Researcher: The target is a DUF7344 domain-containing protein from Halobacteriales, possibly a single domain of it.

Target: MSKQSPTWQRGAVGLFDCSDLDTVSTVCDLLSNQRRQFVVFYLASHPDGWASVSEVSRWVSAVIHDQPLDETRGAEYKNVRESMRHTHIDALEEAAVVKVNDQGTEIRRGPRFQKAASILLHLLAASL

Starting nanobody: QVQLVESGGGLVQAGGSLRLSCAASGFIFIASIMAWYRQAPGKEREWVAAILVADGTTRYADSVKGRFTISRDNAKNTVYLQMNSLKPEDTAVYYCNVRRFISVTSARQYWGQGTQVTVSA

Computed backbone of the complex, before any changes:
Amino acid sequence: MSKQSPTWQRGAVGLFDCSDLDTVSTVCDLLSNQRRQFVVFYLASHPDGWASVSEVSRWVSAVIHDQPLDETRGAEYKNVRESMRHTHIDALEEAAVVKVNDQGTEIRRGPRFQKAASILLHLLAASL
Amino acid sequence: QVQLVESGGGLVQAGGSLRLSCAASGFIFIASIMAWYRQAPGKEREWVAAILVADGTTRYADSVKGRFTISRDNAKNTVYLQMNSLKPEDTAVYYCNVRRFISVTSARQYWGQGTQVTVSA
């Protein structure tokens, strides 16, 4: 059986640090949720690595509800935003995947973000 | 609504080149895998190439490796298939395909109408 591609040098290398086995389990549990998946996706693709909670929530709502960003409606968006604020962002912050400002209005990449993004990309690429 | 519009097909001599385009709209482009498939007369549709739009990672069928290149332009929401060193065996209808992510484990699939590529001997 031939070896896999030699392009493993980014992100994925960090996943095999033995001291991080508990981290990998925690990240996989976090990424079981659709909304948390797309929070990580959004921050990975955003050039500055941070965004307002409102903007992330609108983007996530548009993706999961199959809507154009400019047609993401108030009720569905507000539901996603409230679950984001009260459940998903707290879970991501507790695991150090993201950081949140004191007011709870801005979100940015945390110390474990790269591991979460690497796992996410591997899962998506498995469908290639 | 998701729309995929292929263009760039035509008649070309063996050894020649052709560039297909697929203009996409109606979904968040970076949250997808885009692909080209082809179907020759009397044969089943076969996968040709795919790209994970977010980071540009690509995969190719063995029959086209080294000759075909898939790429994307995120500003134009467009995917391309550059086909070089074309052979008569490449003659087929080429279809643009998108898998729009719903989650890391599920996606909704959409197809374009196809564009004919004919490679003469």

Modeller: All structures and effects on binding here are computed predictions, not laboratory measurements.

Researcher: Numbering the nanobody sequentially, what does p.Ile33Tyr + p.Arg108Glu do?

Modeller: It is expected to hurt badly. In the parent, CDR1's Ile33 rests against target Ser127 and Leu128, while Arg108 has no lasting partner. The mutant cannot be placed reliably. Tyrosine may be too bulky there, or glutamate may disfavor binding near the target's acidic Asp66.

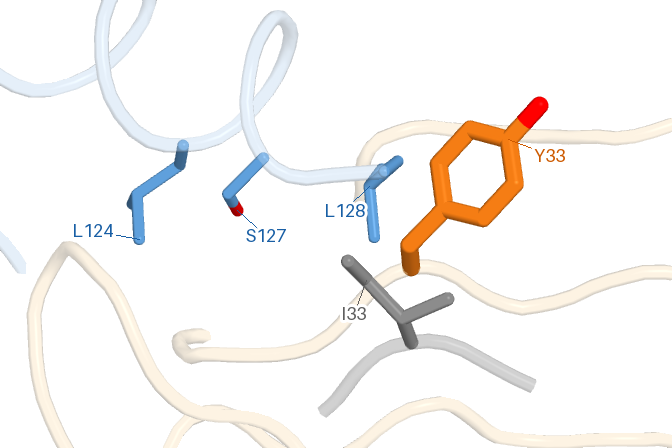
The p.Ile33Tyr site with target Leu124, Ser127 and Leu128, showing the old side chain in gray, the new in orange and the target in blue. Dashes in these pictures mark polar contacts in a single prediction; the description keeps to bonds found in a majority of the models.

Researcher: What about p.Arg59Gly + p.Ser103Leu?

Modeller: This pair is expected to hurt greatly, and its binding position is uncertain. Glycine removes the side chain that lies against target Leu128. Ser103 only grazes target Gln34, Gln37 and Phe38, but leucine could still crowd them.

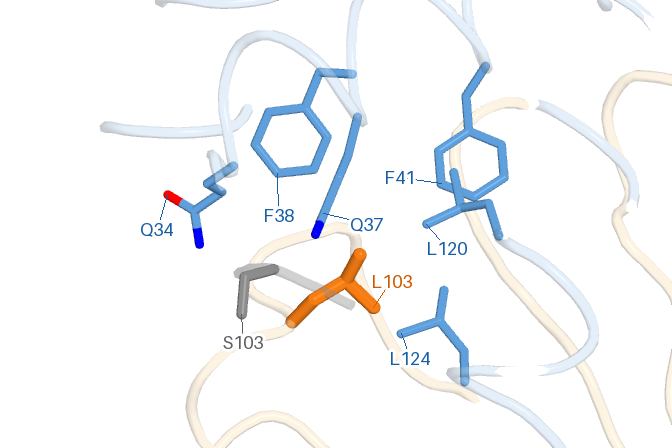
The p.Ser103Leu site near target Gln34, Gln37 and Phe38.

Researcher: And p.Ile28Pro + p.Ala54Leu + p.Arg100Ser?

Modeller: Expect it to hurt severely. The parent's Ile28 meets target Trp59, Ala62 and Val63, and its Ala54 meets Phe41. Its Arg100 forms a salt bridge with target Asp66 and a hydrogen bond to the Val63 backbone. Serine cannot supply that charge, though with no dependable mutant structure, any of the substitutions could be responsible.

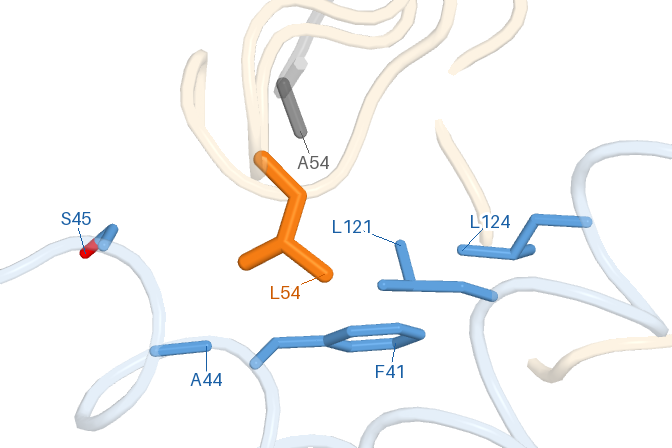
The p.Ala54Leu site near target Phe41, Ala44 and Ser45.

Researcher: How does p.Ile33Leu + p.Leu52Ile + p.Arg100Lys fare?

Modeller: It is expected to hurt a great deal, conservative as it looks. Leu33 keeps target Leu128 but loses Ser127, and Ile52 keeps Leu124 while trading Leu128 for Leu121. Lys100 retains the Asp66 salt bridge without the bond to Val63. The nanobody shifts, and its Ile30, Thr57 and Val104 lose target Phe41, Leu128 and Leu123, respectively, despite some new CDR1 contacts. Shape seems to matter even when hydrophobicity and charge are preserved.

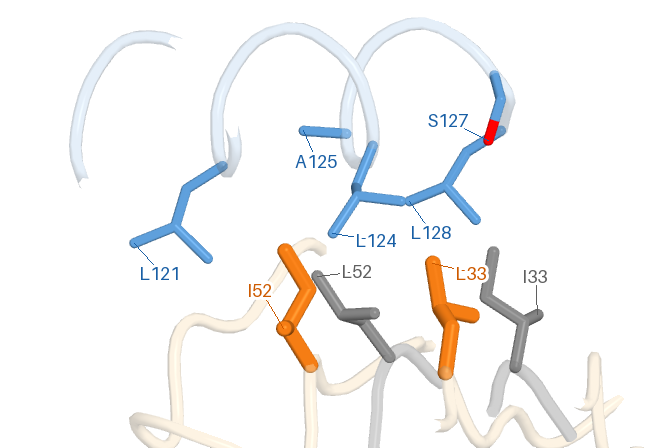
The p.Leu52Ile and p.Ile33Leu sites with target Leu121, Leu124, Ser127 and Leu128.

Researcher: What happens with p.Asp55Thr + p.Val104Ile?

Modeller: This is expected to help, and the mutant becomes the parent. Asp55 only brushes target Leu121, whereas Thr55 settles against it, plausibly because an uncharged side chain with a methyl group suits a leucine neighbor. Ile104 keeps valine's backbone hydrogen bond to target Gln37 and its contacts with Gln37, Leu120, Leu123 and Leu124. Its extra carbon may fill that patch better, but neither substitution can be credited alone.

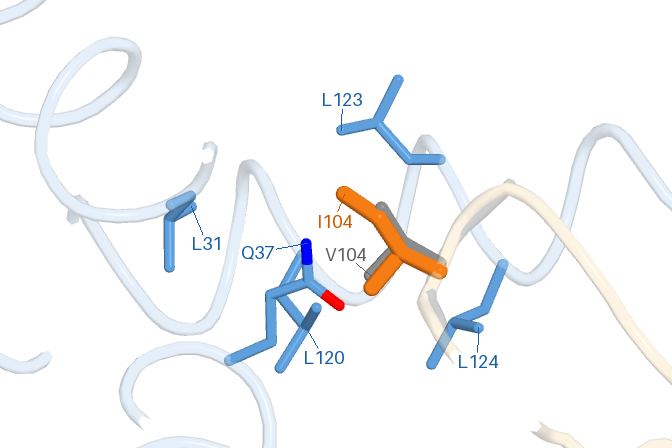
The p.Val104Ile site with target Gln37, Leu120, Leu123 and Leu124.

Researcher: What of p.Ile28Tyr + p.Thr55Val?

Modeller: Together they are expected to hurt heavily, leaving no trustworthy complex. The parent's Ile28 sits against target Trp59 and Val63, where tyrosine may fit poorly. Valine resembles Thr55 in shape and should suit target Leu121, so the old contact suggests no obvious problem there.

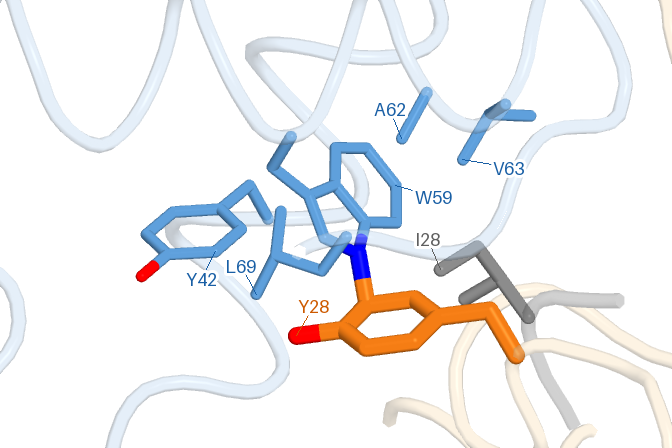
The p.Ile28Tyr site near target Trp59, Ala62 and Val63.

Researcher: And p.Ala31Trp + p.Leu52Tyr?

Modeller: These are expected to hurt sharply. In this parent, Ala31 touches target Trp59 and Val63, and Leu52 nestles among Leu124, Ala125 and Leu128. Large rings at sites already in contact could hold the surfaces apart, although the mutant's placement is too uncertain to show it.

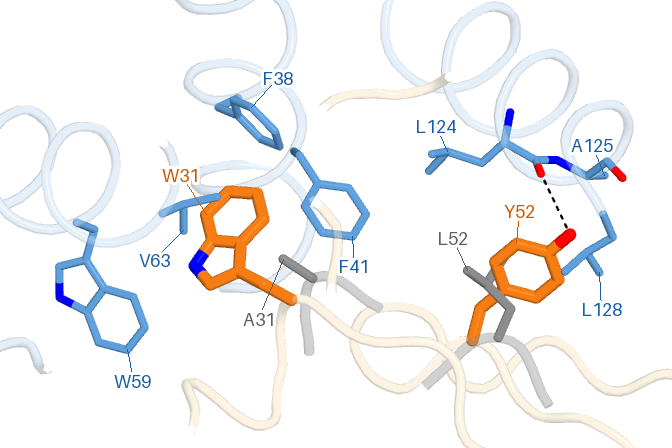
The p.Ala31Trp and p.Leu52Tyr sites with target Trp59, Val63, Leu124, Ala125 and Leu128.

Researcher: How about p.Gly26Thr + p.Ile30Phe + p.Phe101His?

Modeller: The combination is expected to hurt considerably. Thr26 loses glycine's faint touch on target Asp66. Phe30 keeps Phe41 and adds Ala44, Ser45 and Leu121, but His101 gives up Phe38 and Phe41, holding only Leu124. The nanobody moves, its Ile28 leaving target Trp59 and Val63 and its Ile33 leaving Ser127. Polar histidine probably suits the aromatic patch less well, and gains elsewhere apparently do not compensate.

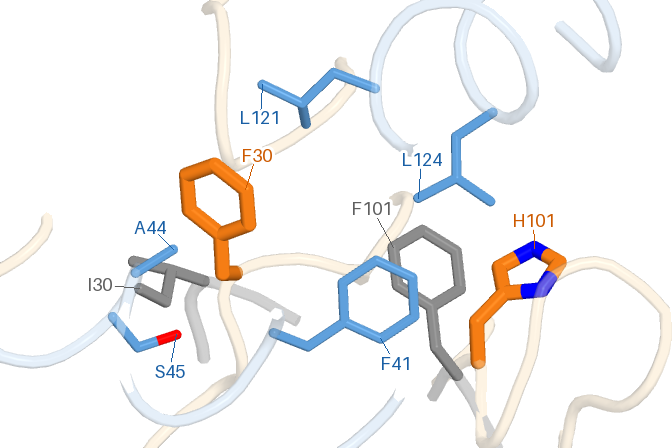
The p.Ile30Phe and p.Phe101His sites near target Phe41, Ser45 and Leu124, with the old binder laid onto the new pose.

Researcher: What does p.Gly26Ile + p.Arg100Tyr + p.Ser103Thr do?

Modeller: It is expected to hurt markedly, with no clear binding arrangement emerging. Tyrosine cannot replace Arg100's salt bridge to target Asp66. Gly26 and Ser103 have only glancing contacts, but branched replacements might also strain their loops.

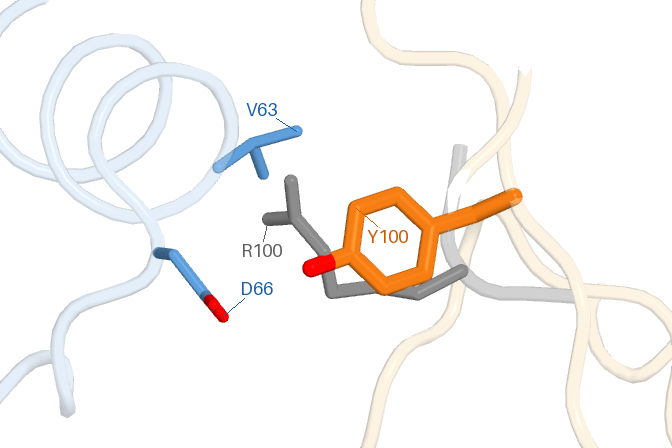
The p.Arg100Tyr site with target Val63 and Asp66, the mutant laid onto the parent's pose.

Researcher: And p.Leu52Val + p.Arg100Asn?

Modeller: Expect this pair to hurt badly. Shorter valine may fall short of target Leu124, Ala125 and Leu128, while neutral asparagine forfeits the charge pairing with Asp66. Both are inferences from the parent, since the mutant has no reliable placement.

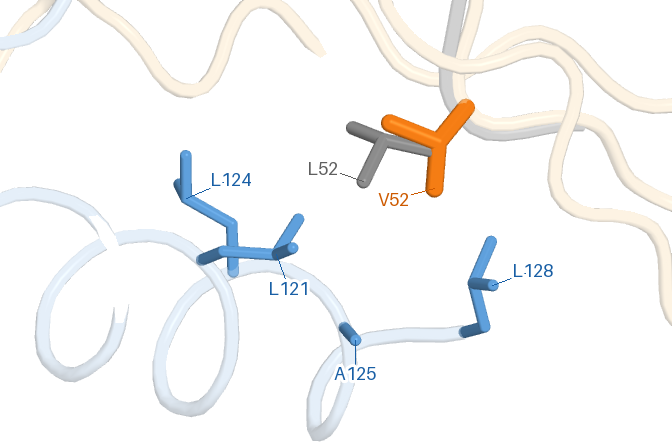
The p.Leu52Val site with target Leu124, Ala125 and Leu128, the mutant laid onto the parent's pose.

Researcher: What about p.Arg99Ser + p.Ser103Gly?

Modeller: That is expected to hurt greatly, and the complex is unresolved. Serine probably cannot reach the target Ser127 backbone, to which Arg99 hydrogen-bonds, and it also removes a positive charge. Glycine at 103 may loosen CDR3. The contacts do not tell us which matters.

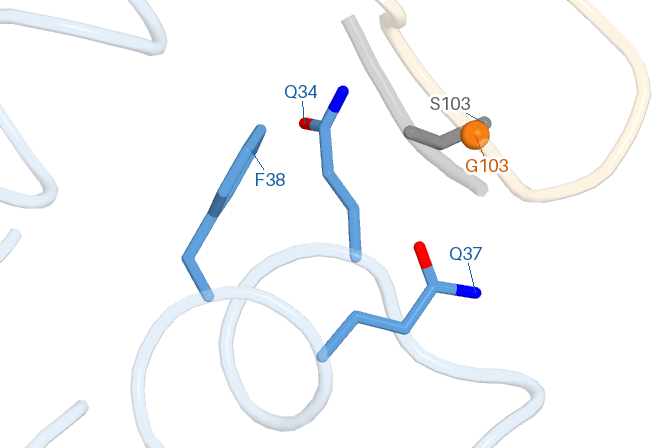
The p.Ser103Gly site with target Gln34, Gln37 and Phe38.

Researcher: How does p.Arg59Tyr + p.Phe101Val + p.Ile104Ser fare?

Modeller: It is expected to hurt severely, yielding no convincing structure. This parent's Arg59 both touches target Leu128 and hydrogen-bonds to its backbone, which tyrosine may not reproduce. Valine and serine strip away much of the hydrophobic bulk that Phe101 sets against target Phe38, Phe41 and Leu124, and Ile104 against Leu120, Leu123 and Leu124.

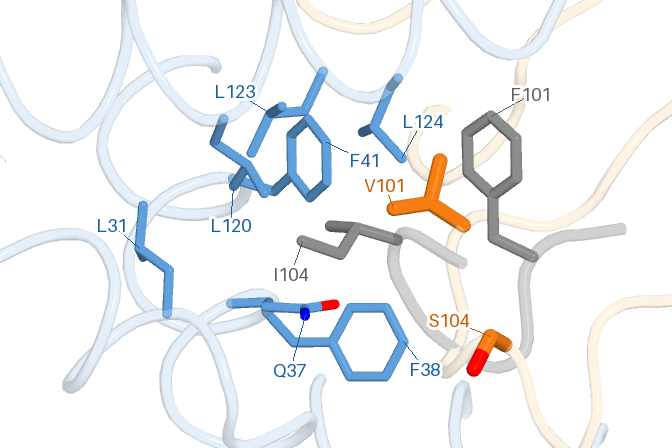
The p.Phe101Val and p.Ile104Ser sites with target Phe38, Phe41, Leu120, Leu123 and Leu124.

Researcher: And p.Ile30Phe + p.Ile33Val + p.Thr55Pro?

Modeller: These are expected to hurt a great deal, and where the mutant sits is unclear. All alter contacting residues: Ile30 meets target Phe41, Ile33 meets Ser127 and Leu128, and Thr55 meets Leu121. Phenylalanine could reposition CDR1, valine shortens the reach, and proline may distort CDR2.

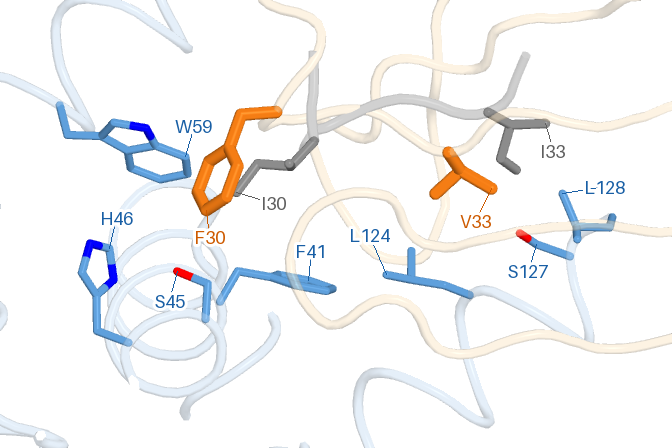
The p.Ile30Phe and p.Ile33Val sites near target Phe41, Trp59, Ser127 and Leu128.

Researcher: What happens with p.Phe27Met + p.Leu52Ser + p.Ile102Thr?

Modeller: The set is expected to hurt heavily, with no credible docking. Small, polar serine likely abandons Leu52's contacts with target Leu124, Ala125 and Leu128. Phe27 has no persistent target contact, and Ile102 bonds to target Gln34 through its backbone, so the contacts say little about those substitutions.

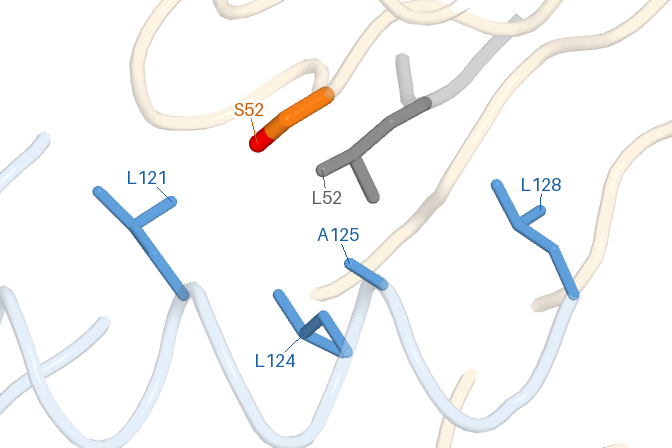
The p.Leu52Ser site with target Leu121, Leu124, Ala125 and Leu128.

Researcher: What of p.Arg99Lys + p.Arg108Lys + p.Tyr110Arg?

Modeller: It is expected to help, so this mutant becomes the parent. Lys108 reaches target Asp66, where arginine had no stable partner, and the nanobody's Ile102 gains target Ile64. Yet Lys99 loses the hydrogen bond to Ser127, and Arg110 loses the one to Asp66. Leu52 also leaves target Leu124, and Arg100 keeps only its salt bridge. Added positive charge around Asp66 might contribute, but the contacts do not fully explain the gain.

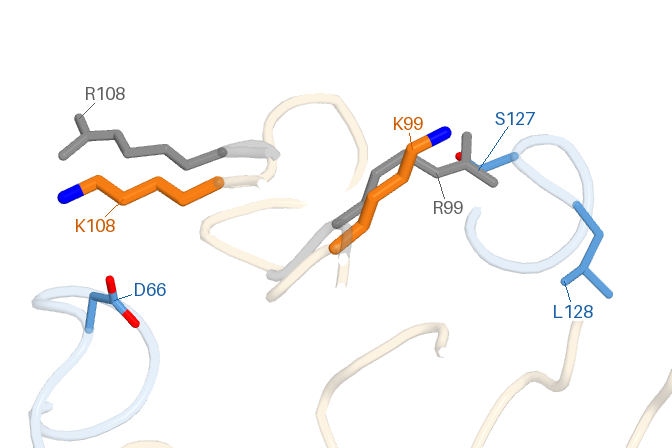
The p.Arg99Lys and p.Arg108Lys sites with target Asp66, Ser127 and Leu128.

Researcher: And p.Gly26Ser + p.Ala50Pro + p.Phe101His?

Modeller: This is expected to hurt substantially. Ser26 loses glycine's light contact with target Gln67 and Pro68, while Pro50 meets Leu128 more fully than alanine does. His101 holds none of Phe38, Phe41 or Leu124. The nanobody's Ile102 picks up target Phe41 but loses its bond to Gln34, and Ile33 and Leu52 lose Ser127 and Ala125. Histidine again seems a poor match for this hydrophobic patch, though it never appears alone.

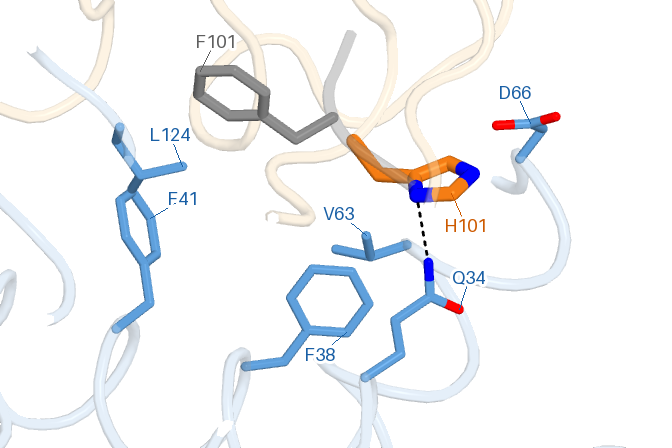
The p.Phe101His site with target Phe38, Phe41 and Leu124.

Researcher: Which design is best overall?

Modeller: The one carrying p.Asp55Thr + p.Arg99Lys + p.Val104Ile + p.Arg108Lys + p.Tyr110Arg. Its modelled interface is confident, and it is predicted to bind far better than the start.

Final nanobody: QVQLVESGGGLVQAGGSLRLSCAASGFIFIASIMAWYRQAPGKEREWVAAILVATGTTRYADSVKGRFTISRDNAKNTVYLQMNSLKPEDTAVYYCNVKRFISITSAKQRWGQGTQVTVSA

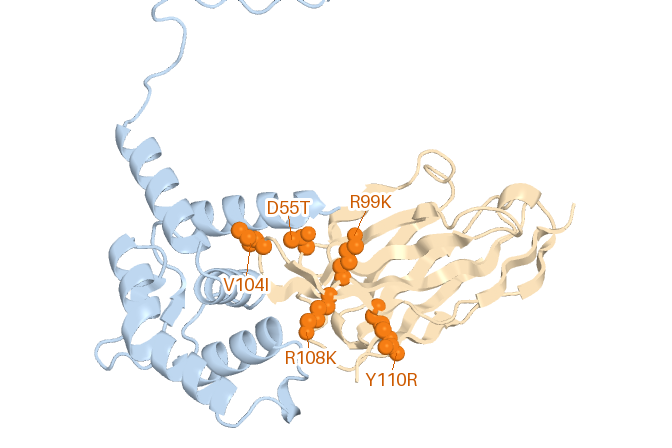
The whole final complex, with the target pale blue, the binder pale orange and side chains differing from the start as orange spheres.

Researcher: What does this target want from a binder?

Modeller: The predictions favor closely fitted hydrophobic side chains against its helices. In CDR3, that means Phe101 against target Phe38, Phe41 and Leu124, and Ile104 against Gln37 and Leu124, with the backbone at 102 and 104 hydrogen-bonding to Gln34 and Gln37. In CDR1, Ile28, Ile30 and small Ala31 cover the area around target Phe41, Trp59 and Val63. The nanobody's Ile33, Leu52, Thr57 and Arg59 surround target Leu128, and uncharged Thr55 meets Leu121. They also favor positive charge by target Asp66, from Arg100 and Lys108, while the starting hydrogen bonds from 99 and 110 appear dispensable.

They disfavor mutants with large rings at 28, 30, 31, 33 or 52, smaller or polar residues at 52 or 101, serine at 104, or replacements for Arg59, Arg100 or Ser103. Because substitutions always come in groups, these preferences are inferred, and none is established for a single position.